# Mutations in a nanobody against a Bacillus CYTH domain-containing protein

A loop glutamate, flanked by an arginine and another glutamate, marks the site addressed here on a CYTH domain-containing protein from Bacillus. The binder is a 119-residue nanobody, numbered sequentially along its chain, as is the target. All structures and binding outcomes here are computed predictions, not measurements.

Target sequence: MLKKEKYEIKFFLKLHRVLNEKFELNCEIIEEFDIKLKDVDETYIQFIDTNNRDMYTQGLILRNRIKREENTCELTYKKRYEIVKDDIQGALEKAKEDGFVVDKNEFNVEIDWGLTNKILNIVYKPDKQPQLSGLELPSVETLREMFFNNGPQIFFDSGKEIINHSVVYVPVFSRKFKGTFKNKEINLEIWSMAECKEPIVEISLEKFKSDEKDEANQYYNELKELLSTKVNEGWILKGKFSKTDWVMKKCK

Starting nanobody: QVQLVESGGGLVQAGGSLRLSCTASGRTLSDFTMAWFRQAPGKEREFLATVKSIGGKKYYMDSVKGRFTISRDKGKNTVYLQMDSLKPEDTAVYYCTALIFTPEPTDYWGQGTQVTVSS

A model of the two together, with the target as the first chain:
Amino acid sequence: MLKKEKYEIKFFLKLHRVLNEKFELNCEIIEEFDIKLKDVDETYIQFIDTNNRDMYTQGLILRNRIKREENTCELTYKKRYEIVKDDIQGALEKAKEDGFVVDKNEFNVEIDWGLTNKILNIVYKPDKQPQLSGLELPSVETLREMFFNNGPQIFFDSGKEIINHSVVYVPVFSRKFKGTFKNKEINLEIWSMAECKEPIVEISLEKFKSDEKDEANQYYNELKELLSTKVNEGWILKGKFSKTDWVMKKCK
Amino acid sequence: QVQLVESGGGLVQAGGSLRLSCTASGRTLSDFTMAWFRQAPGKEREFLATVKSIGGKKYYMDSVKGRFTISRDKGKNTVYLQMDSLKPEDTAVYYCTALIFTPEPTDYWGQGTQVTVSS
Repeated sequence: MLKKEKYEIKFFLKLHRVLNEKFELNCEIIEEFDIKLKDVDETYIQFIDTNNRDMYTQGLILRNRIKREENTCELTYKKRYEIVKDDIQGALEKAKEDGFVVDKNEFNVEIDWGLTNKILNIVYKPDKQPQLSGLELPSVETLREMFFNNGPQIFFDSGKEIINHSVVYVPVFSRKFKGTFKNKEINLEIWSMAECKEPIVEISLEKFKSDEKDEANQYYNELKELLSTKVNEGWILKGKFSKTDWVMKKCK
Repeated sequence: QVQLVESGGGLVQAGGSLRLSCTASGRTLSDFTMAWFRQAPGKEREFLATVKSIGGKKYYMDSVKGRFTISRDKGKNTVYLQMDSLKPEDTAVYYCTALIFTPEPTDYWGQGTQVTVSS
């Protein structure tokens, strides 16, 4: 029995309902969630993968998040498994078949709880992150070395060849705002890329622990109801969406 | 569109102190996250410290933490780097930077001011 999984509730929002013409949060969403505009967290996000998305199509995500004002980065390694009909155990068995040993403290297990689907993530973040040398975002050559040298070998079992053919996808600029829904912290995150006409907007709740699943379900239903009943047909963007998919398909 | 001018560099003996200043023309520095960098001869440019535009939170590289202090004076439109307990290895050109947080960041840099620490 896995007792360390965390649940993260996520919804994508209709950008024209929650952002103004400058792509800033509008007054309605600021008031609804008591958004703290002065506490924005601004980061840059890089993904590496082949031009054919060979890692992504296998559920692998290699992501570097950069805080320029701190001169720091955070490497994240993910393996994603779709949860079919709430069968978390089935997803865990697929992870075990791929060689992930999830009953030890090596990996975190996170469940993304979206509008239409749930994703089980096997997550690794190095305890000691590599040091950045300057203001420029790492090159693809540097990123390949950073990811290869700082992650578990299991993420490279298909060999070094895939990562050696990887490119860096255009950096995402992320603005993350904190707010409140009932007694829980929420995050509003706006992702933009220079080559995209329009950003994407995601609301998420702070993660729920494994023994908080019933509370998470209550918050999921209450937040979904709130977002769905706003005037002009609600704020929820319907459909199956992924921030990583948006980046990998270059806003298409 | 923003010109940054550093001042306050010079020659100082080891153990001494200097206060660097960075002033802007054209724009209010309080609108920017401001940073200090340095570059010694033959070395790569090195991040030292930042002060955020909103909230004023400060970050320092470990090598200067406890010895250097970044601050700003909104009334004078100036950012400072107070450098105490200076060592010969602190000898470098010091740069003031205004950070731009956009999808394609293009930061503003000053021309730099020389600091020389004699042993």

At the outset, the nanobody's CDR2 meets target Lys38, Glu69 and Glu70. CDR3 reaches Arg68 and a largely nonpolar surface including Tyr44, Phe173 and Met193, while framework residues cover Asn71 and Leu135. Each trial mutates the nanobody and is compared with the incumbent, the best design so far.

## Trial 1: Ile54 to Leu

Ile54, in CDR2, rests against target Lys38. With leucine there, the prediction is essentially unchanged, and the starting design remains the incumbent. Leucine makes the same contact, suggesting that either branching pattern suits the lysine's hydrocarbon stem.

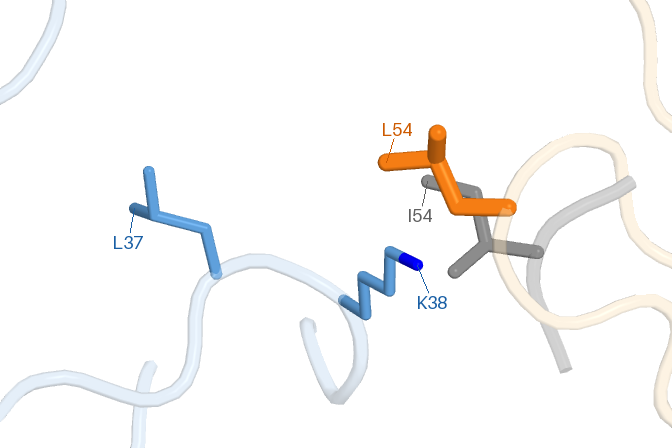
Ile54 to Leu beside target Leu37 and Lys38, with the old side chain gray, the new one orange and target residues blue. The close-ups each come from a single predicted structure, whose polar contacts are dashed; a bond that most other predictions lack is treated as absent in the text.

## Trial 2: Asp107 to Gly

Asp107, in CDR3, forms a salt bridge with target Arg68. The glycine variant comes out far ahead in the prediction and becomes the incumbent. Gly107 only grazes target Leu135, but binder Phe37, Thr97 and Leu99 gain contacts with target Gly134, Leu135 and Arg68, respectively. Removing the side chain may let the surrounding surface settle closer, outweighing the lost salt bridge.

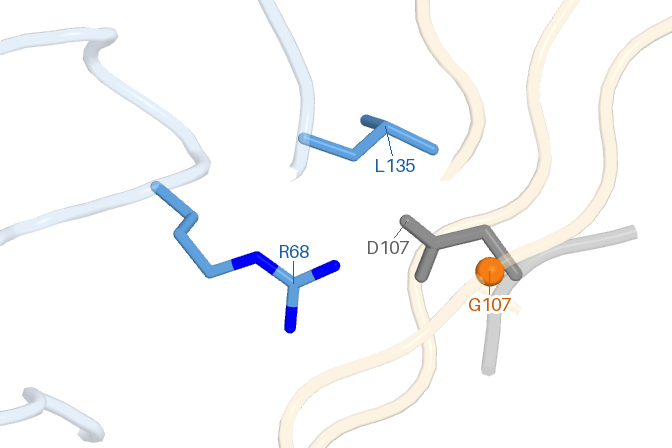
Asp107 to Gly, with target Arg68 and Leu135.

## Trial 3: Pro105 to Trp

Pro105, in CDR3, lies against target Tyr44 and Leu137. The tryptophan variant is less likely to bind, by the model, and is dropped. Trp105 keeps those contacts, adds Ile66, Arg68, Leu135 and Glu136, and hydrogen-bonds to the Leu135 backbone. However, binder Lys52 loses its hydrogen bond to the target Val40 backbone. The bulky ring may shift the nanobody, or the loop may need proline's rigidity.

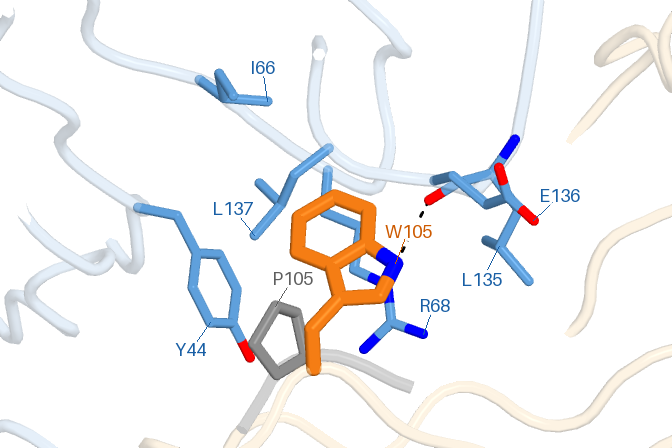
Pro105 to Trp, with target Tyr44, Ile66, Arg68, Leu135, Glu136 and Leu137.

## Trial 4: Thr33 to Tyr and Ile100 to Trp

Thr33, in CDR1, has no consistent target contact, and Ile100, in CDR3, brushes target Tyr44. The pair comes out behind in the prediction and is not kept. Tyr33 meets target Arg68 and Leu135 and hydrogen-bonds to the Arg68 backbone, while Trp100 still only skims Tyr44. These contacts do not explain the setback, and neither mutation can be singled out.

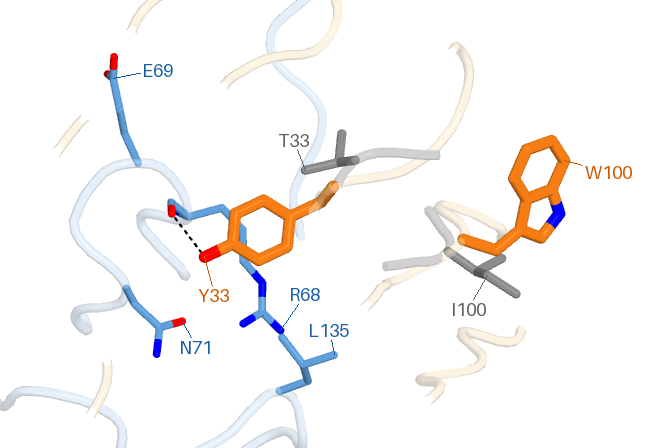
Thr33 to Tyr and Ile100 to Trp, with target Arg68, Glu69, Asn71 and Leu135.

## Trial 5: Lys52 to Leu and Gly107 to Met

Lys52, in CDR2, lies along target Glu69, forms a salt bridge with it and hydrogen-bonds to the Val40 backbone. Gly107 sits at the edge of target Leu135. By the model, this double mutant is far less likely to bind, so the incumbent stands. It cannot be placed reliably on the target. Leucine lacks lysine's charge and hydrogen-bonding group, and methionine refills the space at 107; either could be responsible.

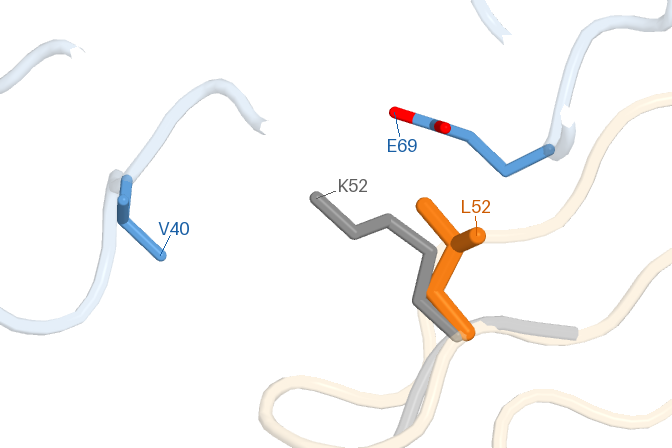
Lys52 to Leu, with the variant laid onto the earlier design's pose beside target Val40 and Glu69.

## Trial 6: Tyr59 to Glu

Tyr59, in CDR2, leans on target Glu69 and Glu70. Glutamate puts the design behind in the prediction and is set aside. Glu59 forms a salt bridge with target Lys67 but sits near the like charge of Glu70. The framework also shifts: binder Phe37 leaves target Gly134 and Leu135 for Asn71, and binder Phe47 moves from Asn71 to Glu69. Losing the ring probably costs packing, perhaps compounded by repulsion.

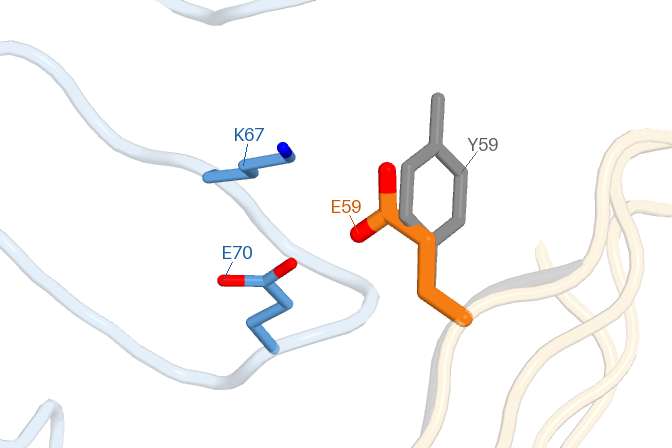
Tyr59 to Glu, with the old binder laid onto the new pose beside target Lys67 and Glu70.

## Trial 7: Tyr59 to Lys

The same tyrosine, against target Glu69 and Glu70, now gives way to a positive charge. The model rates this variant less likely to bind, and Tyr59 stays. Lys59 forms a salt bridge with Glu70, but an exposed ion pair apparently does not replace the ring's broad contact.

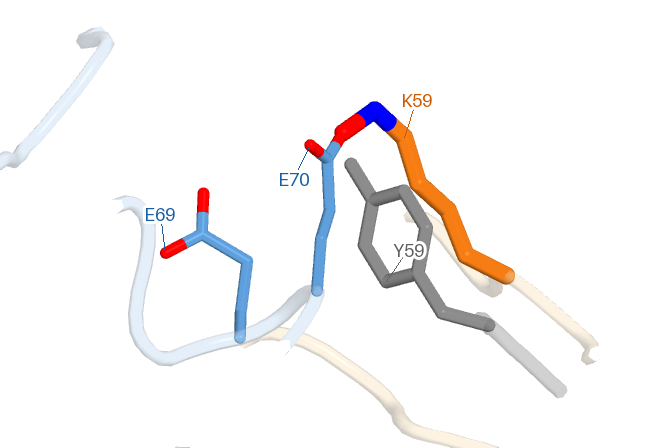
Tyr59 to Lys, with target Glu69 and Glu70.

## Trial 8: Tyr59 to Gln

Here a neutral amide replaces the ring lying on target Glu69 and Glu70. This design also falls behind in the prediction and is discarded. Gln59 hardly reaches either glutamate. Since negative, positive and neutral replacements all trail tyrosine, its flat surface probably matters more than charge.

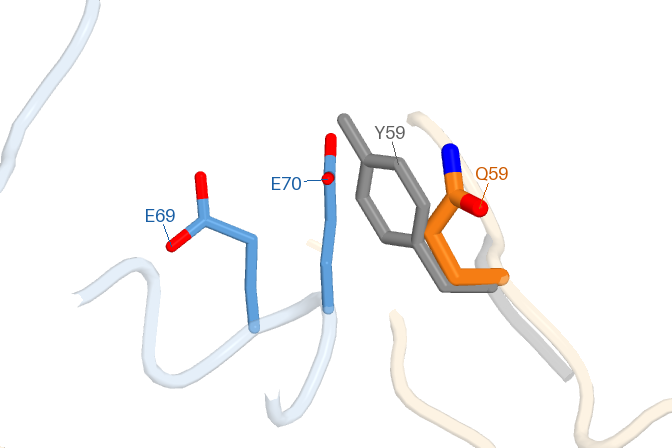
Tyr59 to Gln, with target Glu69 and Glu70.

## Trial 9: Thr106 to Val

Thr106, in CDR3, has no persistent contact with the target. Valine leaves the design about level in the prediction, and the incumbent is unchanged. Val106 only brushes target Arg68, so exchanging a hydroxyl for a methyl seems to matter little here.

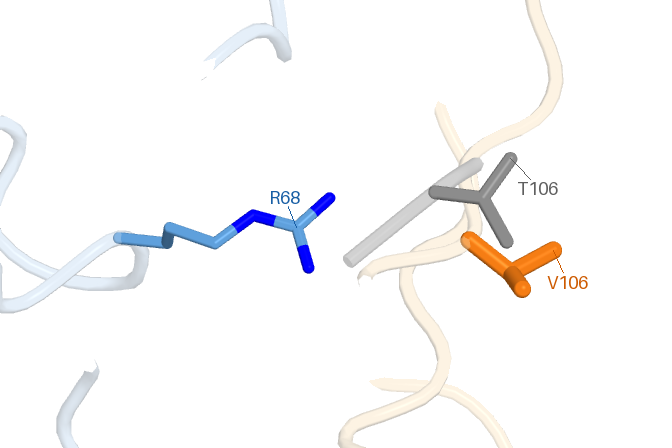
Thr106 to Val, with target Arg68.

## Trial 10: Ser53 to Arg

Ser53, in CDR2, makes no sustained target contact. With arginine, the design is more likely to bind, by the model, and takes over as incumbent. Arg53 forms a salt bridge with target Glu42, although binder Thr97 loses contact with Leu135. The long side chain plausibly reaches an acid that serine could not, without giving up an existing interaction at that position.

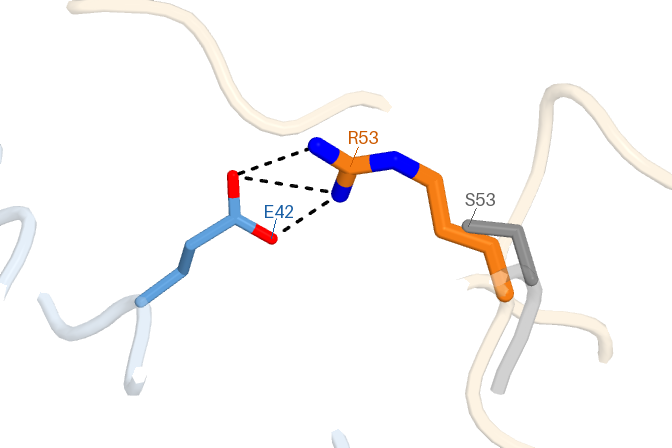
Ser53 to Arg, with target Glu42.

## Trial 11: Thr33 to Ser and Thr102 to Gly

Thr33 now lightly touches target Glu69, and Thr102, in CDR3, hydrogen-bonds through its backbone to target Tyr44. Together the mutations come out ahead in the prediction, and both are carried forward. Ser33 nestles against Glu69 and hydrogen-bonds to it, while Gly102 keeps the backbone bond. Binder Leu99 and Phe101 also gain contact with Glu69, though Pro103 loses target Phe173. Smaller side chains may let the loops close around the glutamate, but their separate contributions are unknown.

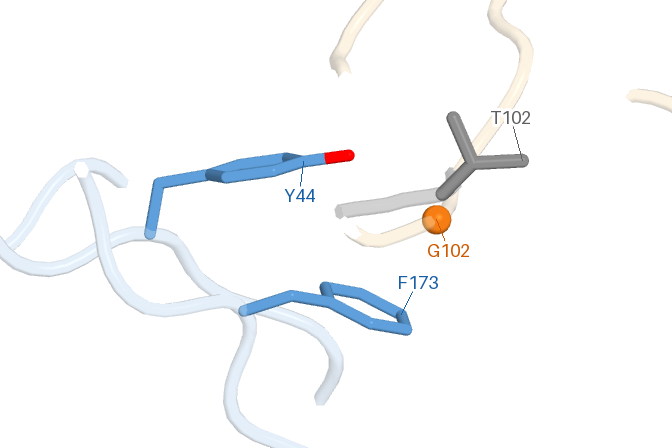
Thr102 to Gly, with target Tyr44 and Phe173.

## Trial 12: Ser33 to Lys

Ser33 touches and hydrogen-bonds to target Glu69. Lysine leaves the design behind in the prediction, so serine is retained. Lys33 forms no salt bridge with the glutamate, instead lying against target Arg68 and hydrogen-bonding to its backbone. Binder Thr50 loses its Glu69 contacts, and Lys52 loses its packing there. A long side chain at 33 seems to disturb this cluster, consistent with the earlier variant containing Tyr33.

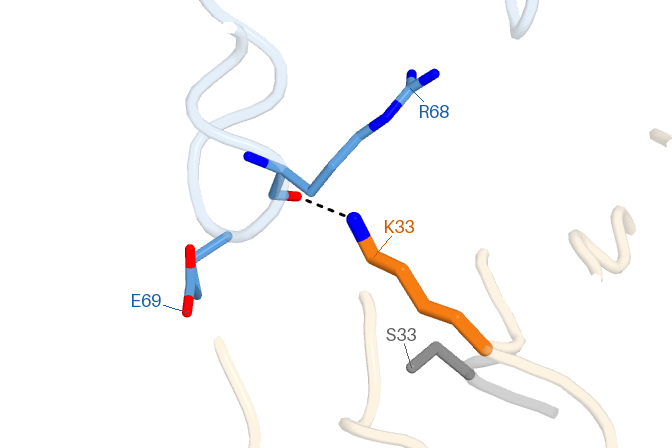
Ser33 to Lys, with target Arg68 and Glu69.

## Trial 13: Lys52 to Arg

Lys52 now forms salt bridges with target Asp41 and Glu69, lies along the latter and bonds to the Val40 backbone. By the model, the arginine variant is about equally likely to bind, and the incumbent holds. Arg52 preserves these interactions except the Asp41 bridge, suggesting that either long, positive side chain serves.

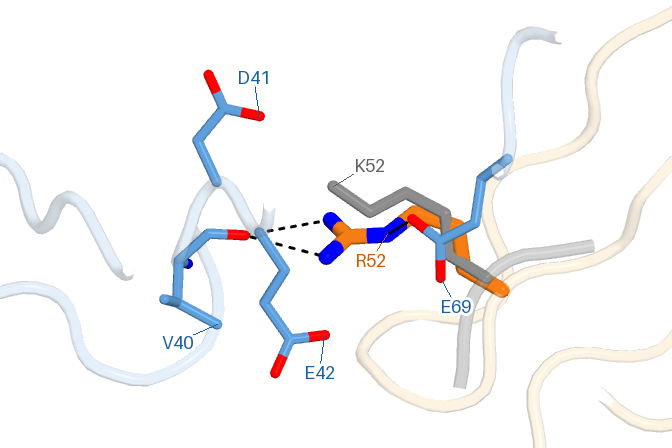
Lys52 to Arg, with target Val40, Asp41, Glu42 and Glu69.

## Trial 14: Leu99 to Tyr and Phe101 to Lys

In CDR3, Leu99 contacts target Arg68 and Glu69, while Phe101 touches both of these as well as Glu42, Tyr44 and Phe173. The variant comes out far behind in the prediction and is not adopted. The model finds no dependable arrangement for the complex. Lysine may suit the partly aromatic cradle poorly, or tyrosine may crowd position 99; the trial cannot separate these explanations.

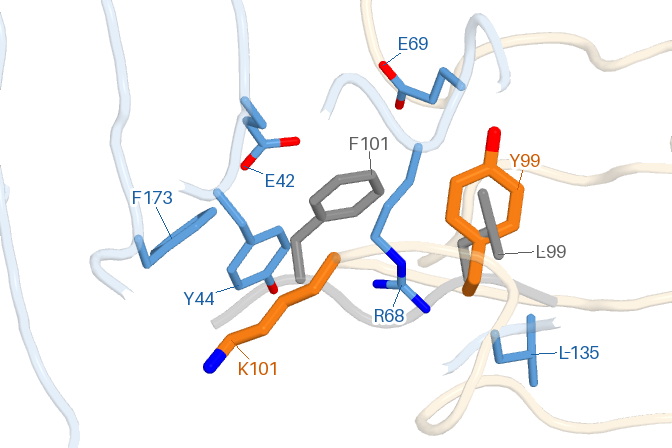
Leu99 to Tyr and Phe101 to Lys, with the variant laid onto the earlier design's pose beside target Glu42, Tyr44, Arg68, Glu69, Leu135 and Phe173.

## The final design

The best design is that of trial 11, combining Thr33 to Ser, Ser53 to Arg, Thr102 to Gly and Asp107 to Gly. It comes out far ahead of the start in the prediction, with a confidently modelled interface.

Final nanobody: QVQLVESGGGLVQAGGSLRLSCTASGRTLSDFSMAWFRQAPGKEREFLATVKRIGGKKYYMDSVKGRFTISRDKGKNTVYLQMDSLKPEDTAVYYCTALIFGPEPTGYWGQGTQVTVSS

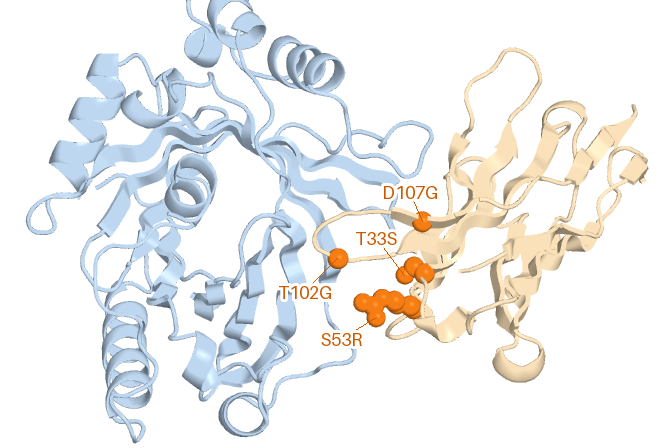
The whole final complex, with the target pale blue, the binder pale orange and side chains that differ from the start as orange spheres.

## What the target wants from a binder

The predictions favor a close fit around target Glu69, supplied by binder Ser33, Thr50, Leu99, Phe101 and the ring of Tyr59. They favor long, positive side chains facing the nearby acids: lysine or arginine at 52, and arginine at 53 for target Glu42.

In CDR3, the favored design keeps Phe101 and Pro105 against target Tyr44, backbone hydrogen bonds to Tyr44 and Arg68, and glycine at 107. Glycine at 102 is supported only together with Ser33. Binder Trp109 covers target Leu135, and positions 54 and 106 tolerate the conservative changes tried.

The predictions disfavor large residues at 33, tryptophan at 105, flexible polar replacements for Tyr59, and the pairs Leu52 with Met107 and Tyr99 with Lys101. Across these trials, they tend to favor new contacts that leave the neighboring packing largely intact.